# Nanobody substitutions against a peptidase C39-like protein

The target is a peptidase C39-like domain-containing protein from Eubacteriales, possibly just one domain of it. Its modelled binding site spans part of a helix, the acidic loop that follows, and neighbouring strands and loops bearing aromatic side chains.

Target sequence: MTGNSTFEYYNANRDGKNVGDCTVRAISVALDQDWDTTYWGLCWEGYLAADMPSGNPVWGKYLRRKGWRRYLPEYEDMTVQEFAHEHPYGVYLLALDTHIVCVFDGRIVDTWNSGGKTVLYYWMED

Starting nanobody (VHH) binder: QVQLQESGGGLVQPGGSLRLSCAASGTIVSSHIMGWYRQAPGKERELVASIGNAGFILYAESVEGRFTISRDNVKNTLYLQMNSLKPEDTAMYYCRDVKYNSWGQGTQVTVSS

Computed backbone of the complex, before any changes:
């Protein structure tokens, strides 16, 4: 489909760095908290789990503590662009192959446009 | 109970300016993502601008560079400064507290010569 501007560039990294912090960036946007708060929260969660802070079980547990729950996409092979189009209101965290992105009121909010990537599952506040 | 009241709408000529205000009670505008949305006749309600606690600010592409979202924590009020208004900006404008999904009643903005 023709991509109208559903992508909104935003770098939540506290120093604007272009590094591998997608979990921290996406969760910071979704939870409306600064990068530092997310970073330390994930680190603490990882410490308690004896696992890597960016690992799916760790950041998933962090979200569960914040009252978020995990869901499957509405259909197979749903893309981030399609998800954003079908969810014009609300805040969602989408898990992709090796990436996490926030969809905010139908906008893909990230440092690069993952609109063509397949949504594996997503989280929203319950 | 969250209550949001918009004001500042009106009739303005193309190229003009308006400032919308959203007075809040039952919530603190600096504690959650707040936003301005608009709905033109026959169209879906769309995001215009949003502002978060941690420096997150988002603008619709169609208004970027012309509109500015801000808030005054002392007055507990959300603002939308609208400059260089165009007929396409004609719509009912709503204030929203994103966390509680609470909406104001709206204020009409009409841009016509």
């Amino acid at each position: 489909m023709t991509g109208n501007s559903t992508f909104e560039y935003y770098n939540a990294n506290r120093d604007g760095k272009n590094v591998g912090d997608c979990t921290v960036r996406a969760i910071s946007v979704a939870l409306d908290q600064d990068w530092d708060t997310t970073y330390w929260g994930l680190c603490w969660e990882g410490y308690l789990a004896a696992d890597m802070p960016s690992g799916n079980p760790v950041w998933g547990k962090y979200l569960r503590r914040k009252g978020w729950r995990r869901y499957l996409p509405e259909y197979e092979d749903m893309t981030v662009q399609e998800f954003a189009h079908e969810h014009p209101y609300g805040v969602y965290l989408l898990a992709l192959d090796t990436h996490i992105v926030c969809v905010f009121d139908g906008r893909i909010v990230d440092t690069w446009n993952s609109g063509g990537k397949t949504v594996l599952y997503y989280w929203m506040e319950d | 109970q969250v209550q949001l009241q918009e004001s500042g709408g009106g009739l303005v000529q193309p190229g003009g300016s308006l400032r919308l205000s959203c007075a809040a009670s039952g919530t603190i505008v600096s504690s959650h993502i707040m936003g301005w949305y608009r709905q033109a006749p026959g169209k879906e309600r769309e995001l215009v601008a949003s502002i978060g606690n941690a420096g997150f600010i988002l603008y619709a592409e169609s208004v970027e560079g012309r509109f500015t979202i801000s808030r005054d924590n002392v007055k507990n009020t959300l603002y939308l400064q609208m400059n260089s208004l165009k007929p396409e900006d004609t719509a009912m404008y709503y204030c929203r507290d994103v966390k509680y999904n609470s909406w104001g009643q709206g204020t009409q903005v009409t841009v016509s010569s």

All structures and substitution effects here come from computational prediction, not measurement. Numbering runs sequentially along each chain and follows no antibody scheme. Each variant is compared with the working design, the best so far, which is initially the starting nanobody.

## Arg96→Tyr

Arg96, in the binder's CDR3, forms a salt bridge with target Asp105. Due to its substitution by tyrosine, the predicted interaction is severely undermined. The variant cannot be placed reliably on the target, plausibly because a neutral ring cannot replace the charge pairing.

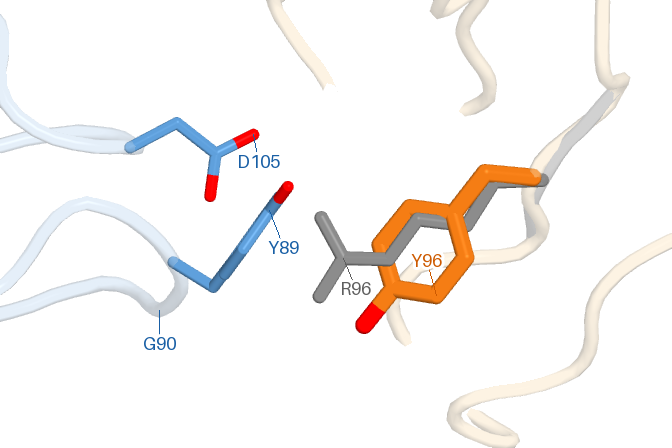
Arg96→Tyr laid onto the earlier pose near target Tyr89 and Asp105, with the old side chain gray, the new one orange and target residues blue. Here and below, any dashes link polar atoms that lie close in one sampled model; the text counts only contacts that most of the models share.

## Ile33→Trp and Phe56→Met

Ile33 in CDR1 rests against target Asp32 and Phe104, while Phe56 in CDR2 meets target Tyr10, Val29 and Phe104. Should tryptophan and methionine take their respective places, the target is expected to be held far more tightly. Both enter the working design.

Trp33 keeps the isoleucine's partners, adds target Val29 and hydrogen-bonds to its backbone. Met56 lies against target Tyr10, Ser28, Val29 and Asp32, and the backbones of binder Trp33 and Ala54 bond to Asp32. Binder Leu58 trades target Glu8 for Tyr10, and binder Arg45 loses its backbone bond to target Tyr89. The large indole and flexible methionine may fill this patch well together, though their contributions are not separated here.

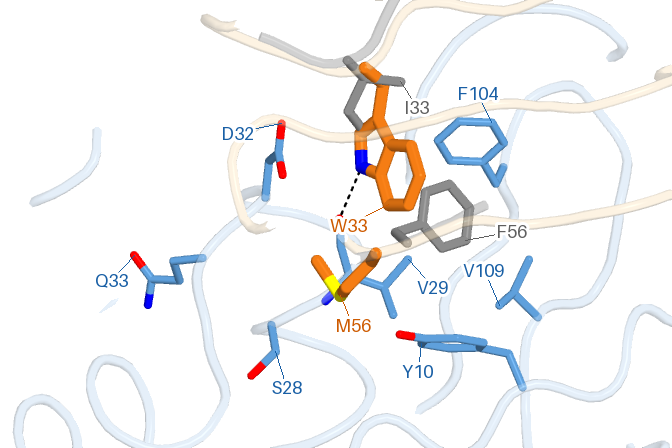
Ile33→Trp and Phe56→Met with target Tyr10, Ser28, Val29, Asp32 and Phe104.

## Ser50→Thr

Ser50 in CDR2 sits against target Phe104. The threonine variant loses predicted affinity, so serine stays. Thr50 still touches Phe104, and binder Leu47 now reaches that ring too. The contacts do not explain the loss, although the added methyl group may crowd a close fit.

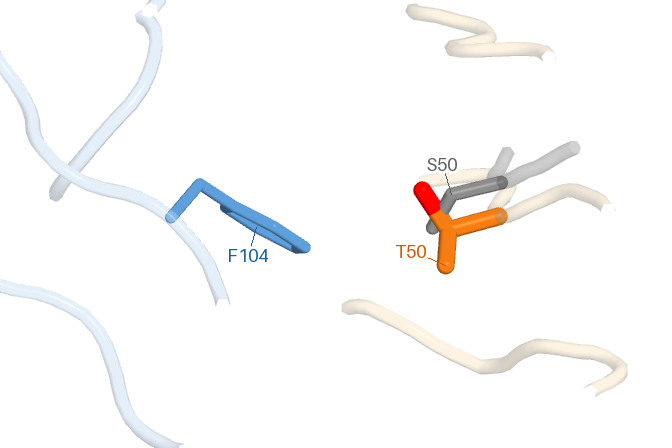
Ser50→Thr beside target Phe104.

## Asn53→Gly

Asn53 in CDR2 uses its backbone to hydrogen-bond to target Asp32. With glycine in its place, the modelled interaction is reinforced, and Gly53 joins the working design. The same bond remains, so no new contact accounts for the gain. Glycine may let the loop adopt its bound shape with less strain.

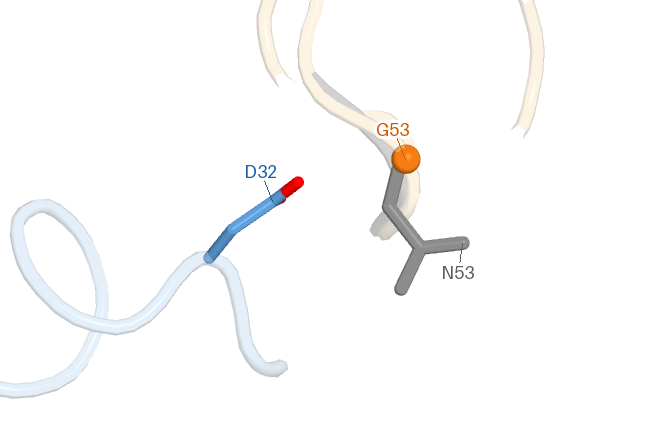
Asn53→Gly beside target Asp32.

## Trp33→Ala and Ala54→Ser

Binder Trp33 contacts target Val29, Asp32 and Phe104, while binder Ala54 touches target Gln33 and bonds through its backbone to Asp32. Should both substitutions be adopted, the predicted hold on the target will be far weaker. No dependable bound arrangement emerges. Losing the indole's broad surface and hydrogen bond is the likelier cause, but this pair alone cannot establish that.

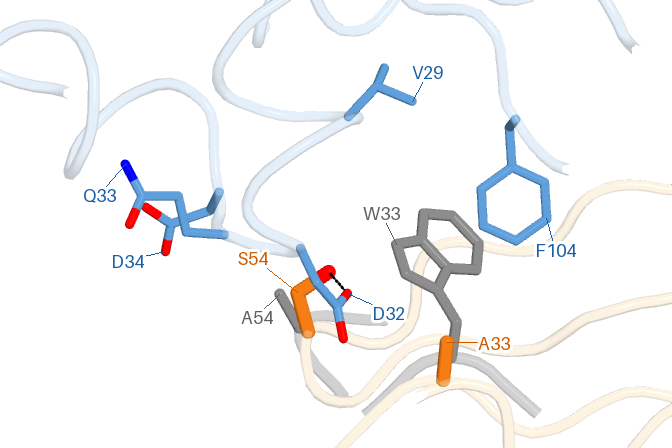
Trp33→Ala and Ala54→Ser with target Val29, Asp32, Gln33 and Phe104.

## Ala54→Met

Binder Ala54 lies close to the target loop at Asp32 and Gln33. The methionine variant loses a great deal of predicted affinity, and its position on the target is uncertain. A long side chain probably lacks room where the binder's backbone approaches so closely.

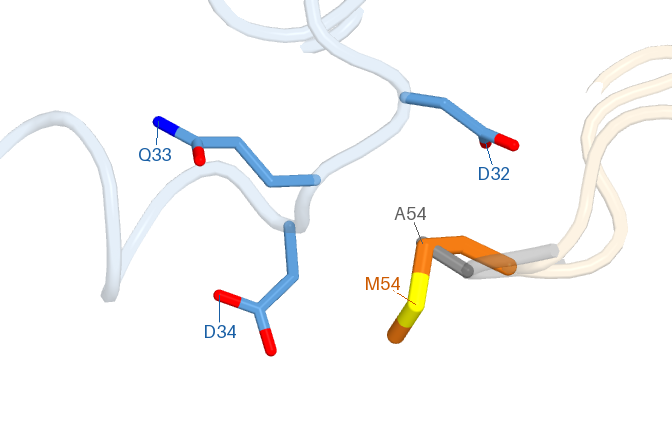
Ala54→Met beside target Asp32, Gln33 and Asp34.

## Tyr59→His

Tyr59 in CDR2 only grazes target Glu8. With histidine there, the computed interaction is essentially undisturbed, and the working design keeps tyrosine. His59 makes a backbone hydrogen bond to Glu8, and binder Arg96 gains contact with target Tyr89, but these additions seem to count for little.

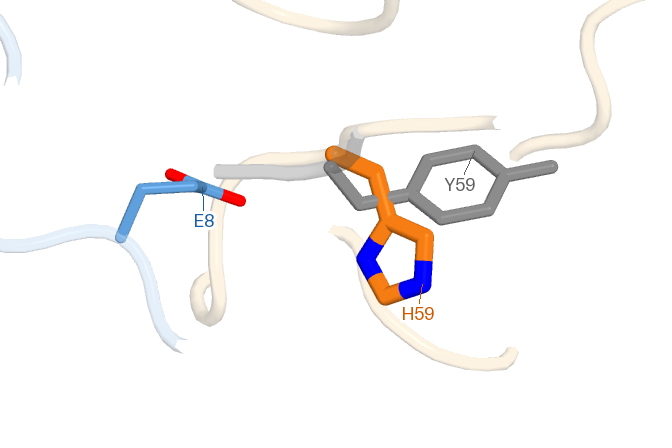
Tyr59→His beside target Glu8.

## Ala54→Ser and Tyr59→Asn

Binder Ala54 engages target Asp32 and Gln33, whereas binder Tyr59 hardly reaches target Glu8. Should serine and asparagine be adopted, the target is predicted to be held about as tightly. Neither is carried forward.

Ser54 preserves alanine's contacts and adds a hydrogen bond to target Asp32. Asn59 stays peripheral, and binder Arg96 again meets target Tyr89. Serine appears small enough to fit, which points to the removal of Trp33 as the cause of the earlier loss with Ser54.

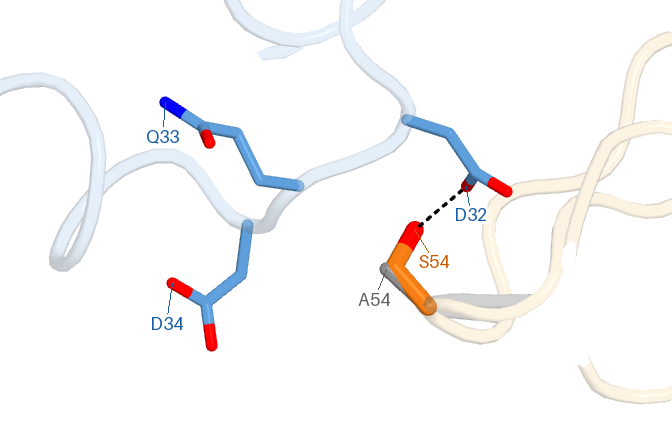
Ala54→Ser beside target Asp32, Gln33 and Asp34.

## His32→Lys and Met56→Leu

His32 in CDR1 lightly brushes target Asp32, and binder Met56 spans target Tyr10, Ser28, Val29 and Asp32. The doubly substituted variant suffers a large drop in predicted affinity.

Lys32 contacts target Asp32 and hydrogen-bonds to the backbone of target Leu31. However, Leu56 retains only Tyr10, and binder Val98 loses touch with target Phe104. Branched leucine may be unable to follow methionine's path to the helix, though the lysine could also be responsible.

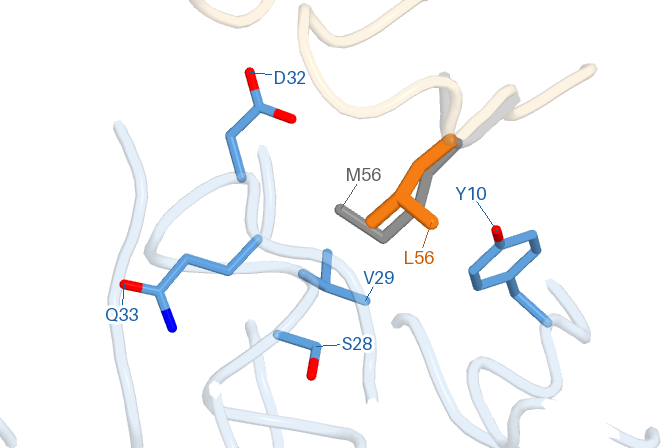
Met56→Leu with target Tyr10, Ser28, Val29 and Asp32.

## Ser31→His and Leu58→Tyr

Ser31 in CDR1 has marginal contact with target Asp32, while Leu58 in CDR2 nestles among target Tyr10, Phe104 and Val109. Due to these substitutions, the modelled interaction is badly undermined, leaving no trustworthy picture of the complex. Tyrosine may be too large for leucine's hydrophobic niche, but the histidine's share is unknown.

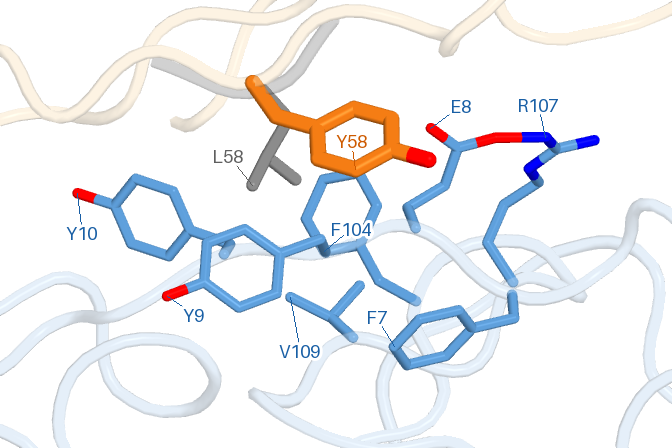
Leu58→Tyr laid onto the earlier pose near target Tyr10, Phe104, Arg107 and Val109.

## Ser31→Glu and Gly53→Phe

Binder Ser31 skims target Asp32, to which binder Gly53 makes a backbone hydrogen bond. Should glutamate and phenylalanine replace them, the target is expected to be held much more weakly. The binding geometry is unresolved. Glutamate could be repelled by the acidic target loop, phenylalanine could distort the CDR2 turn, or both.

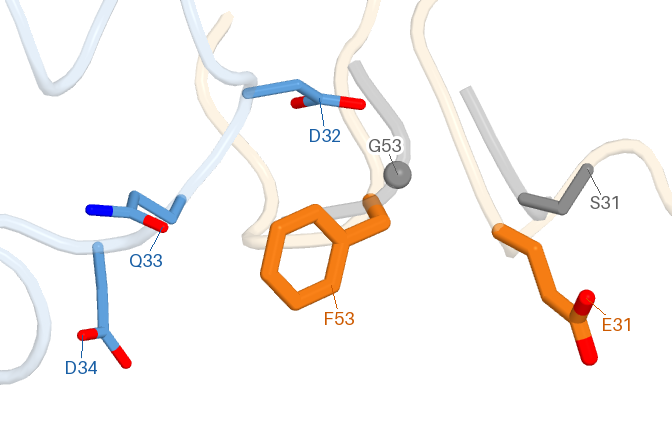
Ser31→Glu and Gly53→Phe with target Asp32, Gln33 and Asp34.

## Ala54→Lys

Binder Ala54 touches target Gln33, between the acidic Asp32 and Asp34. The lysine variant loses much of its predicted affinity and cannot be positioned with confidence. As with methionine, length is the likely problem, and a complementary charge apparently does not compensate.

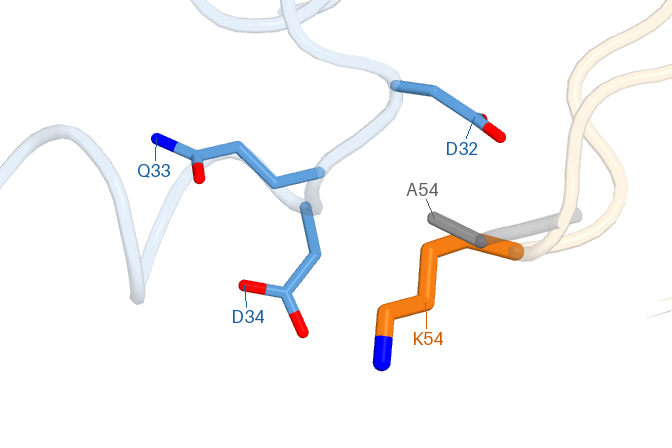
Ala54→Lys beside target Asp32, Gln33 and Asp34.

## Met56→Arg and Leu58→Ile

Binder Met56 and Leu58 together cover a largely hydrophobic surface that includes target Tyr10, Val29, Phe104 and Val109. With arginine and isoleucine substituted, the computed interaction is greatly weakened, and no reliable contacts can be assigned. Burying a charge at position 56 or moving the side-chain branch at position 58 could each spoil the fit.

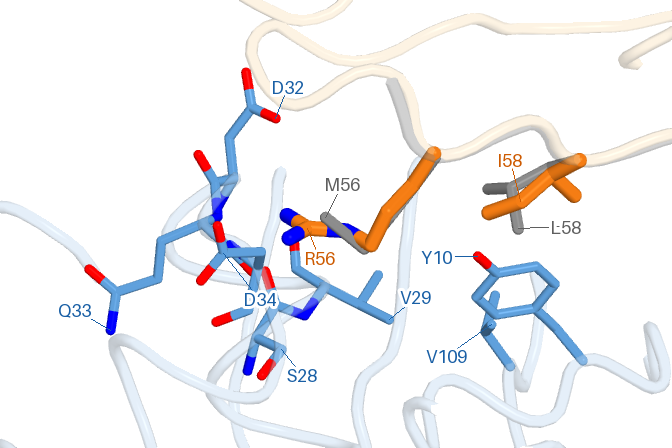
Met56→Arg and Leu58→Ile laid onto the earlier pose near target Tyr10, Val29, Asp32 and Val109.

## His32→Asp

The binder's His32 makes only glancing contact with the target's Asp32. Should aspartate be adopted, the predicted hold will be far weaker. The new side chain remains just as peripheral, and binder Arg96 gains contact with target Tyr89, so the contacts offer no explanation. Repulsion between the aspartates is plausible, since charges act without touching.

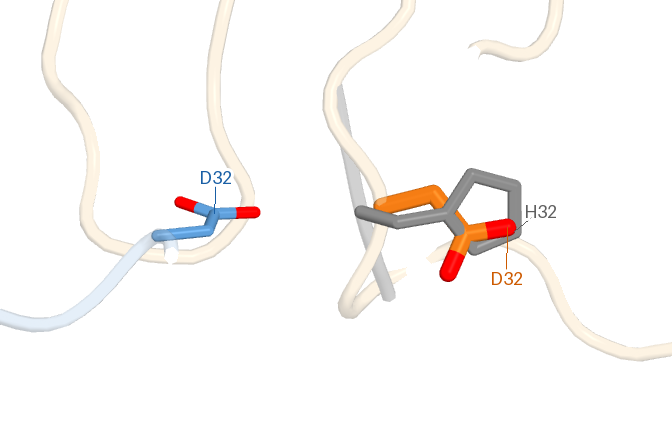
Binder His32→Asp beside target Asp32.

## Tyr59→Phe

Binder Tyr59 sits at the rim of the interface, just within reach of target Glu8. The phenylalanine variant roughly keeps its predicted affinity and is not taken forward. Phe59 has the same faint contact, suggesting that the hydroxyl group contributes little.

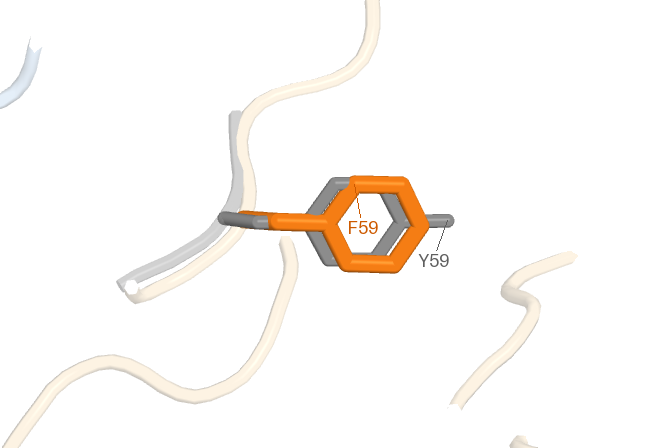
Tyr59→Phe, with no target residue close enough to be drawn.

## Ala54→Pro and Ile57→Asp

Binder Ala54 touches target Gln33 and makes a backbone bond to Asp32, while binder Ile57 scarcely meets target Tyr10. Due to this pair of substitutions, the predicted interaction is heavily undermined, with no well-defined complex. Proline lacks a backbone hydrogen to donate, and aspartate puts a charge between Met56 and Leu58. Either might disrupt CDR2.

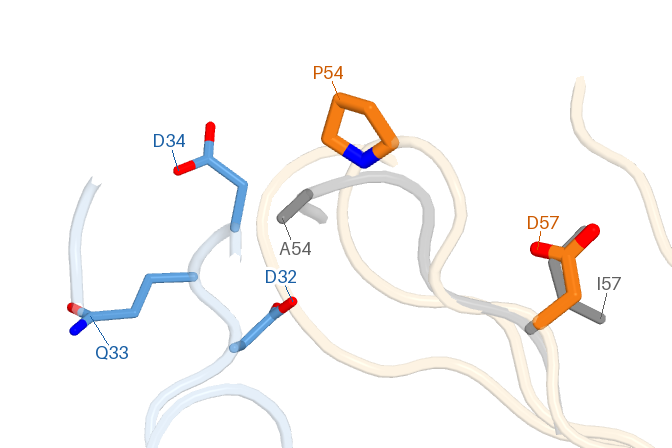
Ala54→Pro and Ile57→Asp laid onto the earlier pose near target Asp32, Gln33 and Asp34.

## Met56→Phe

Binder Met56 lies across target Tyr10, Ser28, Val29 and Asp32. Should the original phenylalanine return, the target is expected to be held far less tightly.

Phe56 keeps Tyr10, Ser28 and Val29 but exchanges Asp32 for Gln33, a modest shift for so large an effect. The rigid ring may fit poorly alongside binder Trp33. This variant shows that methionine matters in the working design, without revealing what tryptophan alone would do for the starting nanobody.

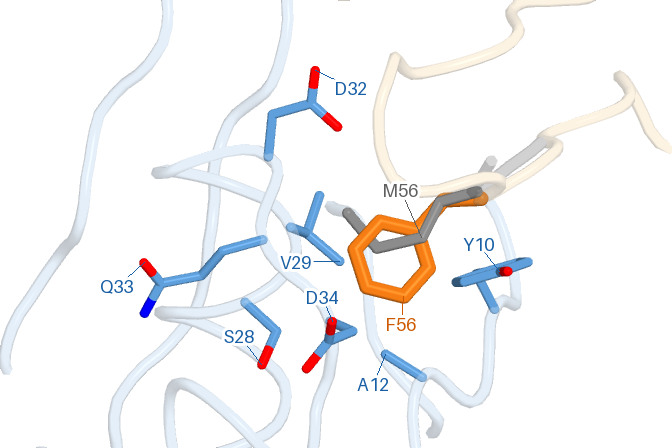
Met56→Phe with target Tyr10, Ser28, Val29, Asp32 and Gln33.

## Tyr59→Phe and Arg96→His

Binder Tyr59 grazes target Glu8, and binder Arg96 pairs its charge with target Asp105. The combined variant loses predicted affinity sharply. Phe59 remains marginal, while His96 offers Asp105 a hydrogen bond in place of the salt bridge. Because Tyr59→Phe alone changes little, the shorter, mostly uncharged histidine is the probable cause.

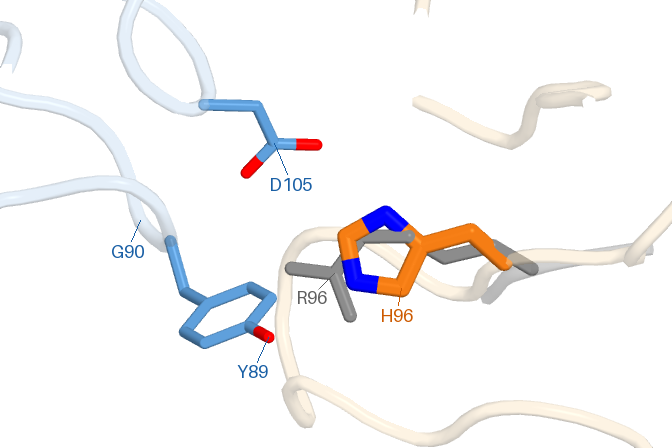
Arg96→His with target Tyr89, Gly90 and Asp105.

## The resulting design

The best design overall carries Ile33→Trp, Asn53→Gly and Phe56→Met. It is predicted to bind far better than the starting nanobody, and its interface is modelled with confidence.

Final sequence: QVQLQESGGGLVQPGGSLRLSCAASGTIVSSHWMGWYRQAPGKERELVASIGGAGMILYAESVEGRFTISRDNVKNTLYLQMNSLKPEDTAMYYCRDVKYNSWGQGTQVTVSS

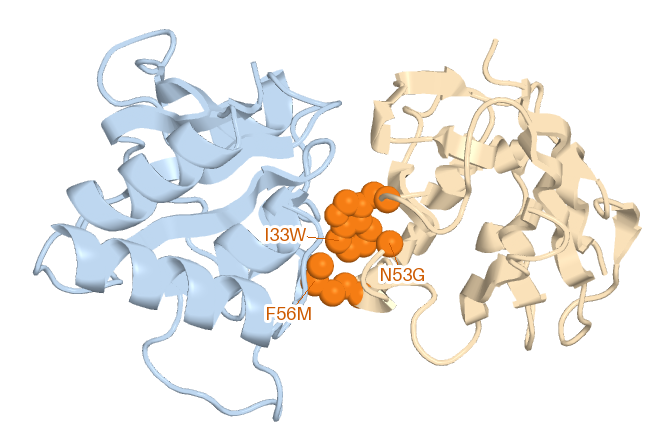
The whole final complex, with the target pale blue, the binder pale orange and side chains that differ from the start as orange spheres.

## What this target wants from a binder

The predictions favor closely fitted hydrophobic side chains over target Tyr10, Val29, Phe104 and Val109. On the binder, this means a large aromatic hydrogen-bond donor at position 33 (tryptophan), a flexible, unbranched chain at 56 (methionine), and probably leucine at 58, which is only ever changed in pairs. Binder Ser50 and Val98 complete the cover of Phe104, with serine preferred to threonine at 50.

At the target's Asp32 loop, they favor small residues that let the binder's backbone hydrogen-bond: glycine at 53 and alanine or serine at 54. At target Asp105, they favor the long, positively charged Arg96. Binder framework residues Tyr37, Leu47 and Trp103 contact target Asp105, Arg107 and Tyr89 respectively, but alternatives there are untested.

Binder position 59 tolerates several side chains without predicted benefit. The changes to avoid are long side chains at 54, aspartate at 32, phenylalanine at 56 alongside Trp33, and removal of either that tryptophan or the Arg96 salt bridge.